Target, a GCN5-related N-acetyltransferase from Pseudodesulfovibrio, possibly one domain of it: MRKHDIRTATRTDIEAISRLYENLLHEWNVPPGDDAARGYLHLLERQLEQGAVFIAERDGTLAGAMSYIDAALTQLVPEGRAHLTSAVVVPAHRRRGIASALLHAIASNCRRLGIRRITTDCARDNTAALGLLMRQGFREYDETSRLNQTPADIFLEIDTEMLTAGGQDGRKDQN
Binder, a nanobody, as it starts: DVQLVESGGGLVQPGGSLRLSCAASESVYNVFRSAWYRQGPGEQRELVAVIRINGRTDYADSVKGRFTISRDNAKNMVYLLMSNLRPEDTAVYYCNRPYLGPWGQGTQVTVSS

This is the structural model for those sequences.
Amino acid sequence: MRKHDIRTATRTDIEAISRLYENLLHEWNVPPGDDAARGYLHLLERQLEQGAVFIAERDGTLAGAMSYIDAALTQLVPEGRAHLTSAVVVPAHRRRGIASALLHAIASNCRRLGIRRITTDCARDNTAALGLLMRQGFREYDETSRLNQTPADIFLEIDTEMLTAGGQDGRKDQN
Amino acid sequence: DVQLVESGGGLVQPGGSLRLSCAASESVYNVFRSAWYRQGPGEQRELVAVIRINGRTDYADSVKGRFTISRDNAKNMVYLLMSNLRPEDTAVYYCNRPYLGPWGQGTQVTVSS
Repeated sequence: MRKHDIRTATRTDIEAISRLYENLLHEWNVPPGDDAARGYLHLLERQLEQGAVFIAERDGTLAGAMSYIDAALTQLVPEGRAHLTSAVVVPAHRRRGIASALLHAIASNCRRLGIRRITTDCARDNTAALGLLMRQGFREYDETSRLNQTPADIFLEIDTEMLTAGGQDGRKDQN
Repeated sequence: DVQLVESGGGLVQPGGSLRLSCAASESVYNVFRSAWYRQGPGEQRELVAVIRINGRTDYADSVKGRFTISRDNAKNMVYLLMSNLRPEDTAVYYCNRPYLGPWGQGTQVTVSS
């Protein structure tokens, strides 16, 4: 990604990330100061402490963020798996591959941590997010995700290695 | 360990009402969405109701208009109000999340005359 730096966020980024997440909550119709909004922002702090928030910057300003949860944060997520929880791109920076770059950085980090599977969910009518996820190789989870499928929501998974396959160094894959 | 504790089940007559509760030991259970599932005798577990971070809900067709999911995020609680109960609602009811951590014990609901 040209002109965008991808890195893990730290506590010094929390004000800028919180402003992005407040915009996301607004898009979801979650009022500021609501208990759900406070819970969401409290989870952000826990994710920051675990290095589970990635940000994209352009010209020193925050252009987007993506976050996940894994077994280090909670036993609700099985070992070897991470679940994407949020993705926000500043409107002026949308459609410039920032979400894909954040996803690939998270996948690279997950690979180093031994996390072999990444899951996520989205609204079925969010065609932009669903299209991005499908183009990256996410697919409906065949067995356990059926328990979570609803008329309004779709749950998706991918092997972490599929997201890091773009790391081919110009060599032809012999296998 | 993280625990999910379902309660509020029992024996009721057709047409009766019950309120189920789900207590979670961690707030992360309730941040994005919470759901109720049920498993009838000899059946697979099925989704009953879901509530999302913005409060929007969806229901299985078989329970629409009779069941209401709600939550109290300050208390890490999710509820299922069941009205006009029918024998086919007989099941063990569970609460859980999309990333499918451990299931709780569930709470038995039996609708019988």

Residues are numbered sequentially along each chain shown, so the nanobody numbers follow no antibody scheme. Every pose and every verdict below is computed, read from modelled complexes and how well their interfaces score; nothing is measured.

The site on the target mixes greasy and charged ground. Trp28, Tyr40, Leu43, Leu76 and Phe155 offer nonpolar surface, His42 and Arg46 lie along a helix, and Asp34, Asp121 and Asp153 supply negative charge. In the starting pose, the binder's first loop lies over Tyr40, Leu43 and Leu76, its Arg33 and Arg52 pair with the target's Asp153, its Ile53 and Asn54 meet Trp28, and its third loop runs along Leu76, Asn148 and Phe155. This is the working design to begin with.

The first design swaps proline 98 to aspartate, in the binder's third loop. Pro98 packs on the target's Asn148 and Phe155 and makes a backbone hydrogen bond to Asn148. Here's my read on the swap: probably a loss in affinity, so the working design stays. Asp98 has no steady contact with the target, and the pose shifts, with Val2, Val28 and Tyr29 leaving their places on Leu76 and Leu43. A charged side chain is probably a poor replacement for a nonpolar one beside Phe155.

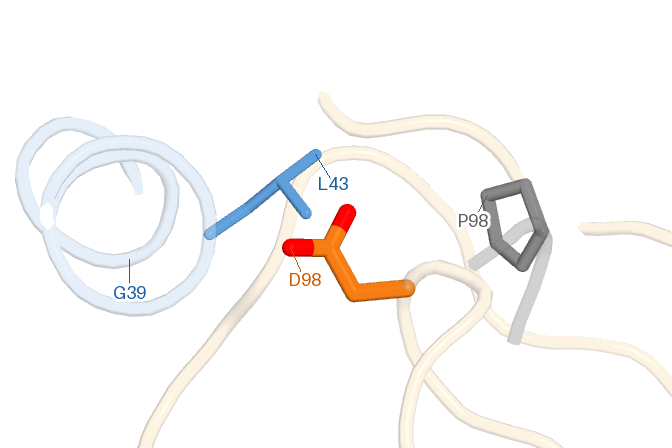
Proline 98 to aspartate, old side chain gray and new one orange, with the target's Gly39 and Leu43 in blue; the old binder is laid onto the new pose. Dashes in these pictures mark polar contacts in a single prediction; the description keeps to bonds found in a majority of the models.

Next, aspartate 58 to proline, in the second loop. Asp58 sits close to the target's Asp153, two like charges with no obvious attraction. It is binding to the target that is assessed for this variant, and it is predicted to bind far less strongly than the working design, which is kept. Pro58 finds no steady contact. Elsewhere, Asn54 loses its hydrogen bond to the backbone of Trp28, and Gly101 loses its backbone pairing with Leu76. Those losses may contribute; relief from the like charge evidently doesn't make up for them.

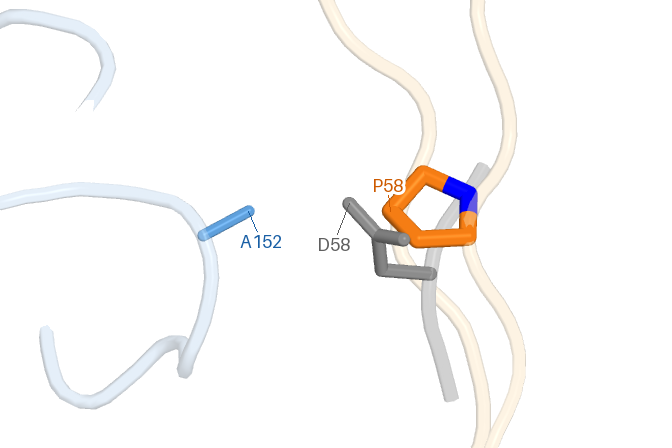
Aspartate 58 to proline, with the target's Ala152.

Glycine 101 to serine comes next, in the third loop. Gly101 forms a hydrogen bond, backbone to backbone, with the target's Leu76. Put simply, the swap is predicted to make this binder stick to the target much less tightly, and the working design is unchanged. The modelled pose is too uncertain for new contacts to be read. Glycine has no side chain, so even serine's small one may be too much here.

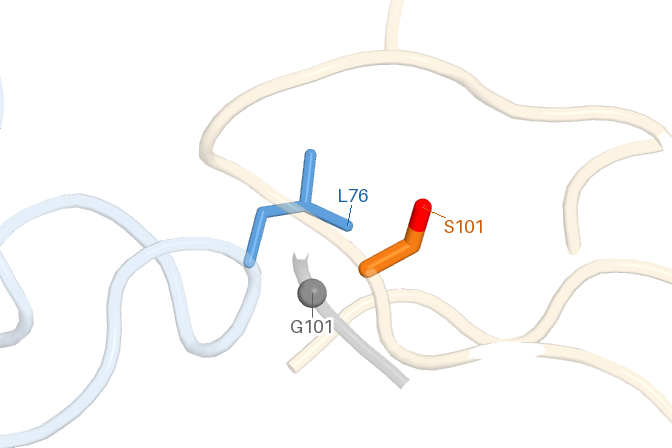
Glycine 101 to serine, with the target's Leu76; the variant is laid onto the earlier design's pose.

This design carries two swaps, phenylalanine 32 to tyrosine and isoleucine 53 to valine. Phe32, in the first loop, packs on the target's Tyr40, Leu43 and Thr85; Ile53, in the second, packs on Trp28, Val30 and Tyr40. With both in place, the predicted association with the target seems to deteriorate badly, and the working design stands. Again the pose can't be trusted in detail. Tyrosine brings a polar group into a largely nonpolar pocket and valine fills less space, but the pair can't be separated.

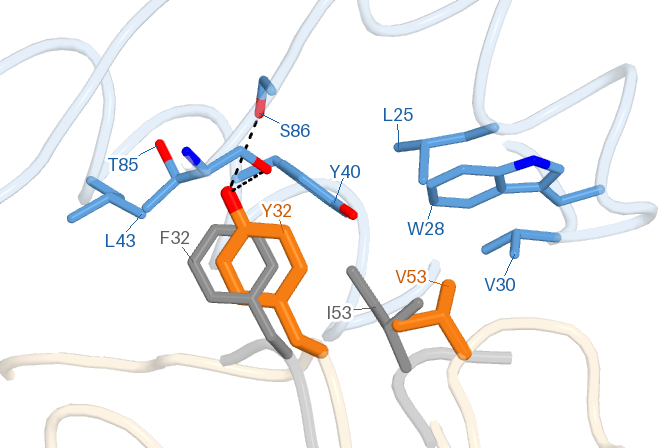
Phenylalanine 32 to tyrosine and isoleucine 53 to valine, with the target's Leu25, Trp28, Val30, Tyr40, Leu43, Thr85 and Ser86.

Another pair: arginine 52 to histidine and proline 98 to tryptophan. Arg52 holds a salt bridge with the target's Asp153; Pro98 has the Asn148 and Phe155 contacts described earlier. Variant with both swaps, scored against the target: a predicted loss in affinity, and no change to the working design. His52 only grazes Ala152 and Asp153, while Trp98 moves to Leu76 and His83 as the pose shifts. The weakened charge pairing and the lost proline contacts may both matter; their shares are unknown.

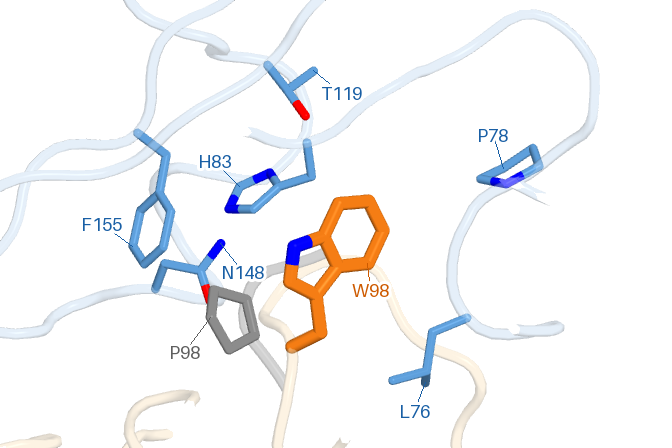
Proline 98 to tryptophan, with the target's Leu76, Pro78, His83, Thr119, Asn148 and Phe155.

Now valine 28 to leucine with arginine 33 to tyrosine, both in the first loop. Val28 packs on the target's Leu43; Arg33 pairs with Asp153 and packs on Phe155. For this variant, predicted affinity relative to the working design falls, and the swaps are dropped. Leu28 reaches both Leu43 and Arg46, and Tyr33 keeps Phe155, but the salt bridge is gone. Losing that charge pairing is a plausible cost, though the leucine may share the blame.

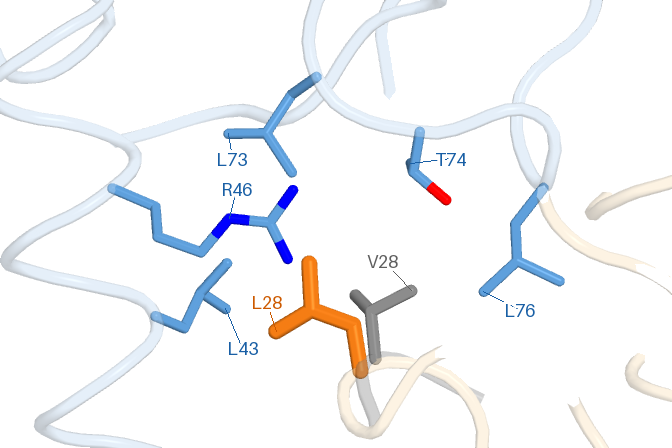
Valine 28 to leucine, with the target's Leu43, Arg46, Leu73, Thr74 and Leu76.

The next design swaps glutamate 26 to aspartate and tyrosine 99 to proline. Glu26, in the first loop, hydrogen-bonds to the target's Thr74; Tyr99, in the third, packs on Leu76, Val77 and His83. Here's my read on the pair: probably a gain in affinity, and this becomes the working design. Asp26 now forms a salt bridge with Arg46, while Pro99 packs on His83, Tyr141 and Phe155. Opposite charges and a compact nonpolar contact both suit the site, but nothing here says which swap does the work.

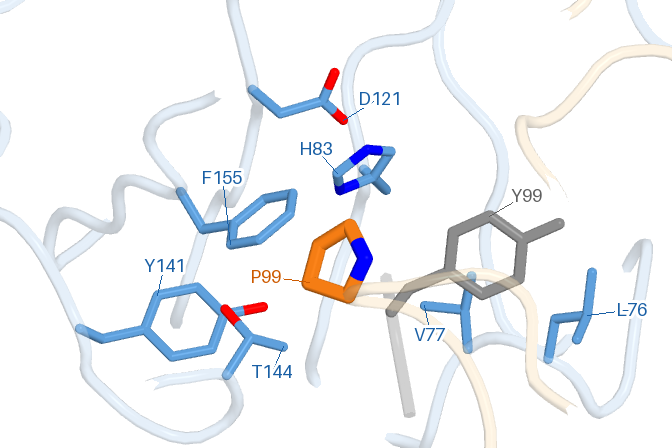
Tyrosine 99 to proline, with the target's Leu76, Val77, His83, Asp121, Tyr141, Thr144 and Phe155.

On that design, tyrosine 29 to valine and valine 31 to phenylalanine. Tyr29 packs on the target's Leu76; Val31 packs on Gly39 and Tyr40. It is again binding to the target that is assessed, and this variant is predicted to bind about as strongly as the working design, which therefore stays. Val29 scarcely meets Leu76, while Phe31 adds Leu43 to its old partners. Phe32 drops Leu76 and Thr85 but gains His83. Gains and losses may simply cancel.

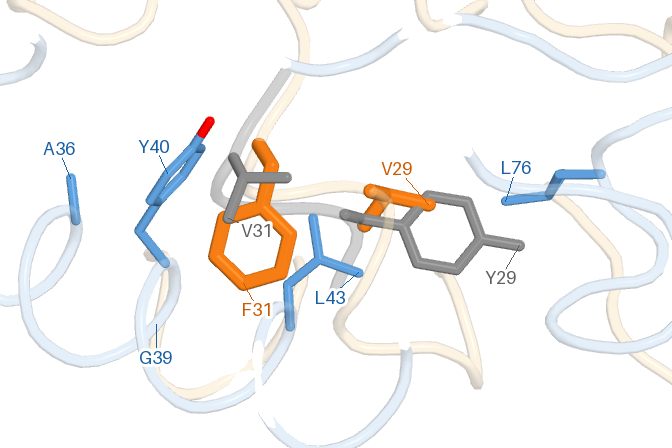
Valine 31 to phenylalanine and tyrosine 29 to valine, with the target's Ala36, Gly39, Tyr40, Leu43 and Leu76.

Position 28 returns alone: valine 28 to isoleucine. Val28 packs on the target's Leu43. Put simply, this swap is predicted to make the binder stick to the target more tightly, and it is carried forward. Ile28 packs on His42 as well as Leu43, Tyr29 gains a hydrogen bond to Thr74, and Pro102 settles on Leu76. Isoleucine keeps valine's branched shape with one more carbon, which probably helps it cover this nonpolar patch.

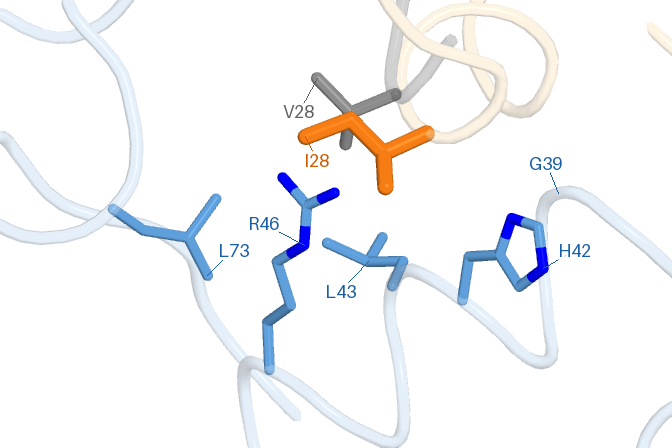
Valine 28 to isoleucine, with the target's Gly39, His42, Leu43, Arg46 and Leu73.

Serine 27 to tyrosine sits right beside it. Ser27 hydrogen-bonds to the target's His42. With the swap, the association of this binder with the target seems to deteriorate in the prediction, and the working design holds its place. Tyr27 packs on Gly39 and His42, but Ile28 loses His42 and Tyr29 loses its hydrogen bond to Thr74. The bulky ring probably gains its own contact at its neighbors' expense.

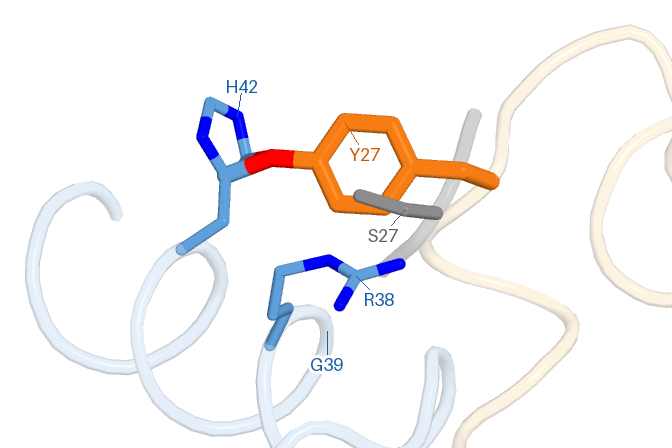
Serine 27 to tyrosine, with the target's Arg38, Gly39 and His42.

Valine 31 to isoleucine is next. Val31 packs on the target's Gly39 and Tyr40. Variant with this swap, scored against the target: a predicted loss in affinity, so valine remains. Ile31 adds Leu43, yet Tyr29's hydrogen bond to Thr74 and Pro102's packing on Leu76 both go. The extra bulk may unsettle the surrounding fit.

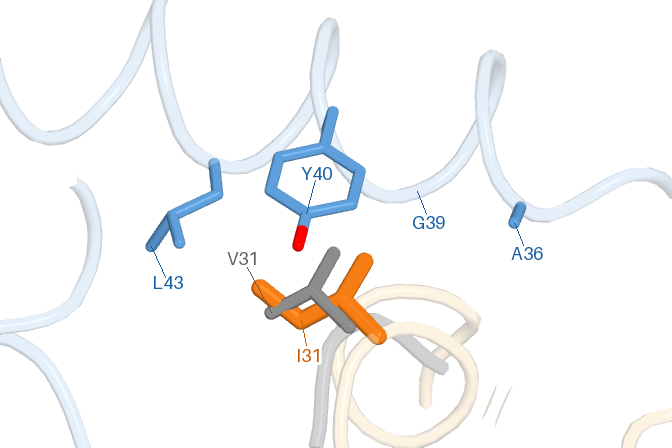
Valine 31 to isoleucine, with the target's Ala36, Gly39, Tyr40 and Leu43.

Two swaps follow, isoleucine 28 to leucine and arginine 97 to threonine. Ile28 packs on the target's His42 and Leu43; Arg97, in the third loop, has no steady contact with it. For this variant, predicted affinity relative to the working design falls, and neither swap is kept. Leu28 packs on Leu43 and Thr74 instead, and Thr97 hardly meets Leu76. Hydrogen bonds from Ser27 and Tyr29 disappear, as does Arg71's salt bridge with Asp34. Leucine matches isoleucine in size but not in shape, which may matter; the second swap clouds the reading.

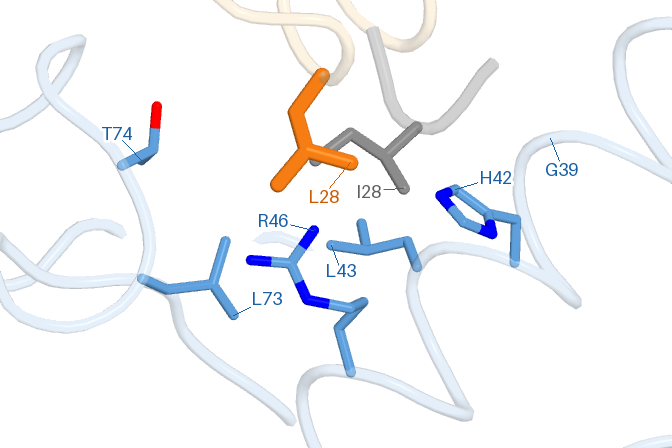
Isoleucine 28 to leucine, with the target's Gly39, His42, Leu43, Arg46, Leu73 and Thr74.

Next, serine 27 to glutamate with arginine 52 to phenylalanine. Ser27 hydrogen-bonds to the target's His42, and Arg52 pairs with Asp153. Here's my read on the two together: probably a loss in affinity, leaving the working design as it is. Glu27 keeps the hydrogen bond and also packs on His42, but Phe52 only packs on Ala152. A neutral ring can't replace arginine's charge opposite Asp153, a likely part of the cost.

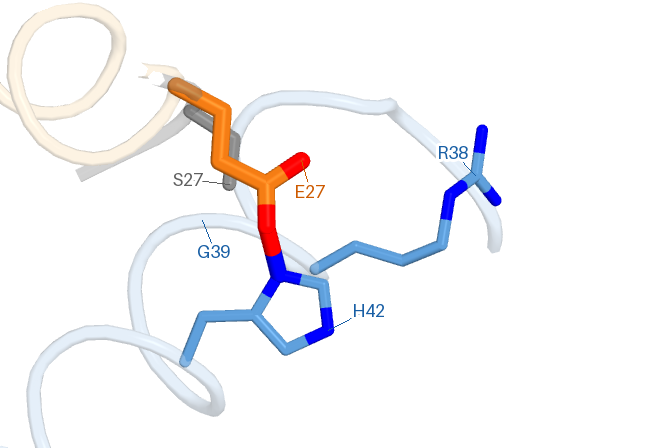
Serine 27 to glutamate, with the target's Arg38, Gly39 and His42.

Arginine 33 to methionine and proline 98 to serine are tried together. In the working design, Arg33 forms salt bridges with the target's Asp121 and Asp153, and Pro98 packs on Phe155. Assessed for binding to the target, this variant is predicted to bind far less strongly than the working design, which stays. Met33 still packs on Asp153 but carries no charge; Ser98 turns to Leu76, and the pose shifts. Lost charge pairing probably contributes, alongside the lost proline packing.

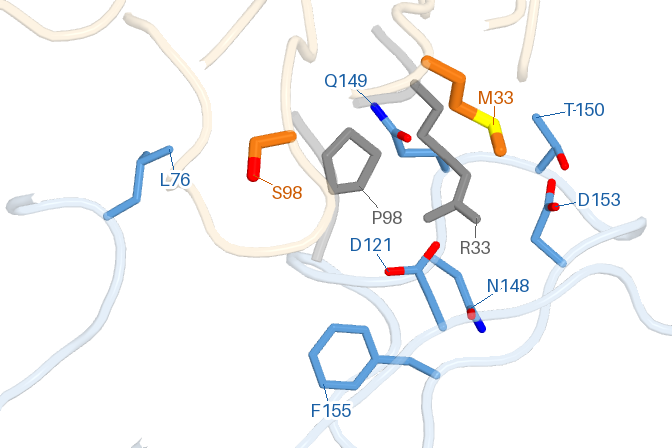
Arginine 33 to methionine and proline 98 to serine, with the target's Leu76, Asp121, Asn148, Gln149, Thr150, Asp153 and Phe155.

Another double follows: valine 31 to methionine and aspartate 58 to leucine. Val31 packs on the target's Gly39 and Tyr40, while Asp58 lightly meets Ala152. Put simply, the pair is predicted to make this binder stick to the target much less tightly, and both swaps are set aside. Met31 adds Leu43 and Leu58 packs on Thr150, but Ser27 and Tyr29 lose their hydrogen bonds to His42 and Thr74. More nonpolar contact evidently isn't enough, and the contacts don't show which swap costs more.

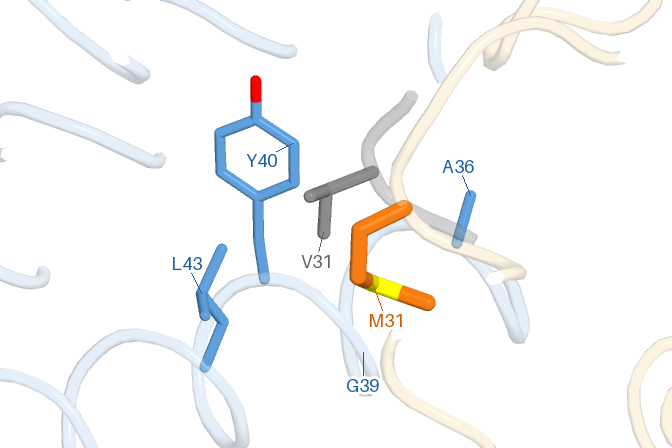
Valine 31 to methionine, with the target's Ala36, Gly39, Tyr40 and Leu43.

Valine 31 to phenylalanine is now tested alone on the working design. Val31 still packs on the target's Gly39 and Tyr40. With the swap, the association with the target seems to deteriorate in the prediction, and valine stays. Phe31 packs on Trp28, Tyr40 and Leu43, and Ala74 gains a backbone hydrogen bond to Asp35. On paper that is more contact, so the contacts don't explain the loss.

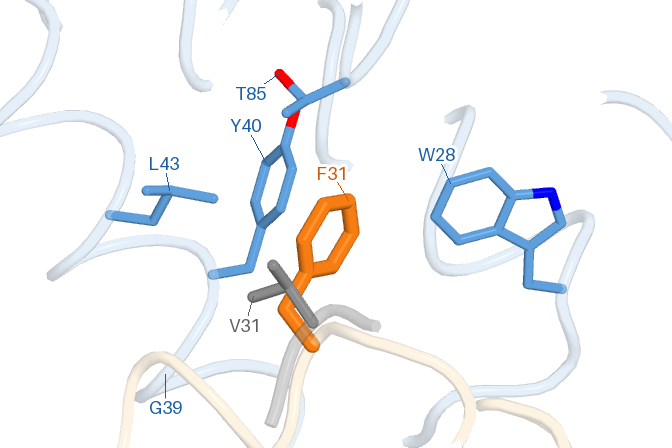
Valine 31 to phenylalanine, with the target's Trp28, Gly39, Tyr40, Leu43 and Thr85.

Then asparagine 54 to valine, in the second loop. Asn54 packs on the target's Trp28. Variant with this swap, scored against the target: a large predicted loss in affinity, and asparagine is retained. Val54 packs on both Trp28 and Val30, but Phe32 loses Thr85 and Asn73 loses a hydrogen bond to Asp34. Giving up a polar side chain may matter here, though the listed contacts hardly account for so large a drop.

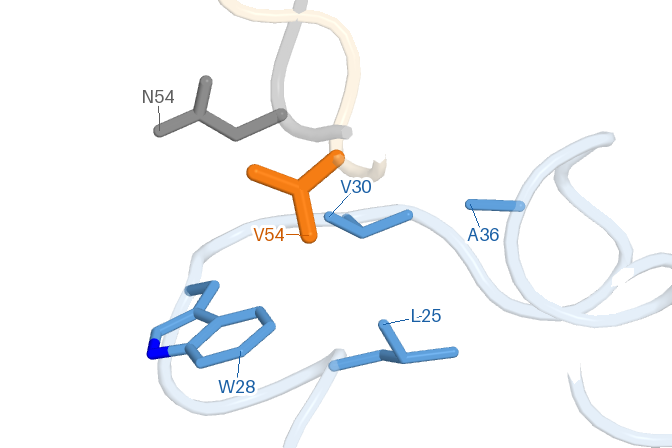
Asparagine 54 to valine, with the target's Leu25, Trp28, Val30 and Ala36.

The best design overall is therefore the one carrying aspartate 26, isoleucine 28 and proline 99, predicted to bind far more strongly than the starting nanobody: DVQLVESGGGLVQPGGSLRLSCAASDSIYNVFRSAWYRQGPGEQRELVAVIRINGRTDYADSVKGRFTISRDNAKNMVYLLMSNLRPEDTAVYYCNRPPLGPWGQGTQVTVSS

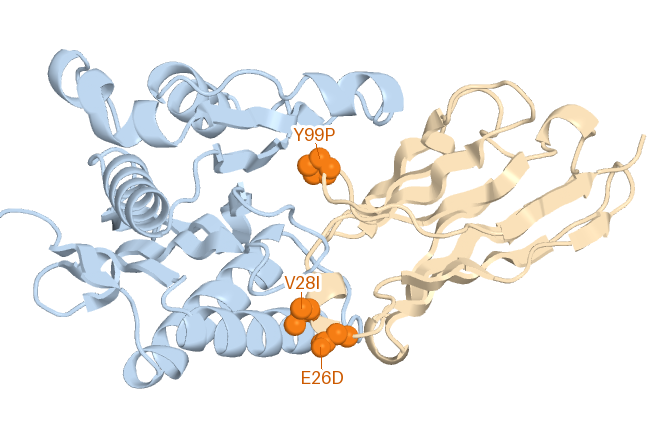
The whole final complex, target pale blue and binder pale orange, with the side chains that differ from the start as orange spheres.

What the predictions favor is a binder that matches this target's charges and fits its nonpolar surface closely. Near Asp121 and Asp153, they favor arginine at 33 and 52; every neutral or weakly charged replacement loses, though always alongside another swap. Aspartate 26 opposite Arg46 and proline 99 against His83 and Phe155 arrive together, so their credit is shared. At 28, isoleucine over His42 and Leu43 has the clearest support, having been tested alone, while leucine loses both times in company. Beside it, a small serine at 27 is favored over tyrosine, and probably over glutamate.

Valine suits 31: larger side chains touch more of the target but never improve the prediction. Position 98 favors proline near Phe155, with aspartate failing alone and tryptophan and serine failing in pairs. Glycine 101, next to Leu76, is best left without a side chain, and asparagine 54 by Trp28 is best left polar. Aspartate 58 is worth keeping despite its acidic neighbor, for reasons the contacts don't settle. Phe32 and Ile53 are safer unchanged, though they were only tested together. The things to avoid, then, are losing positive charge near the target's acids, adding bulk where the fit is already close, and assuming that a longer list of contacts means a better predicted affinity.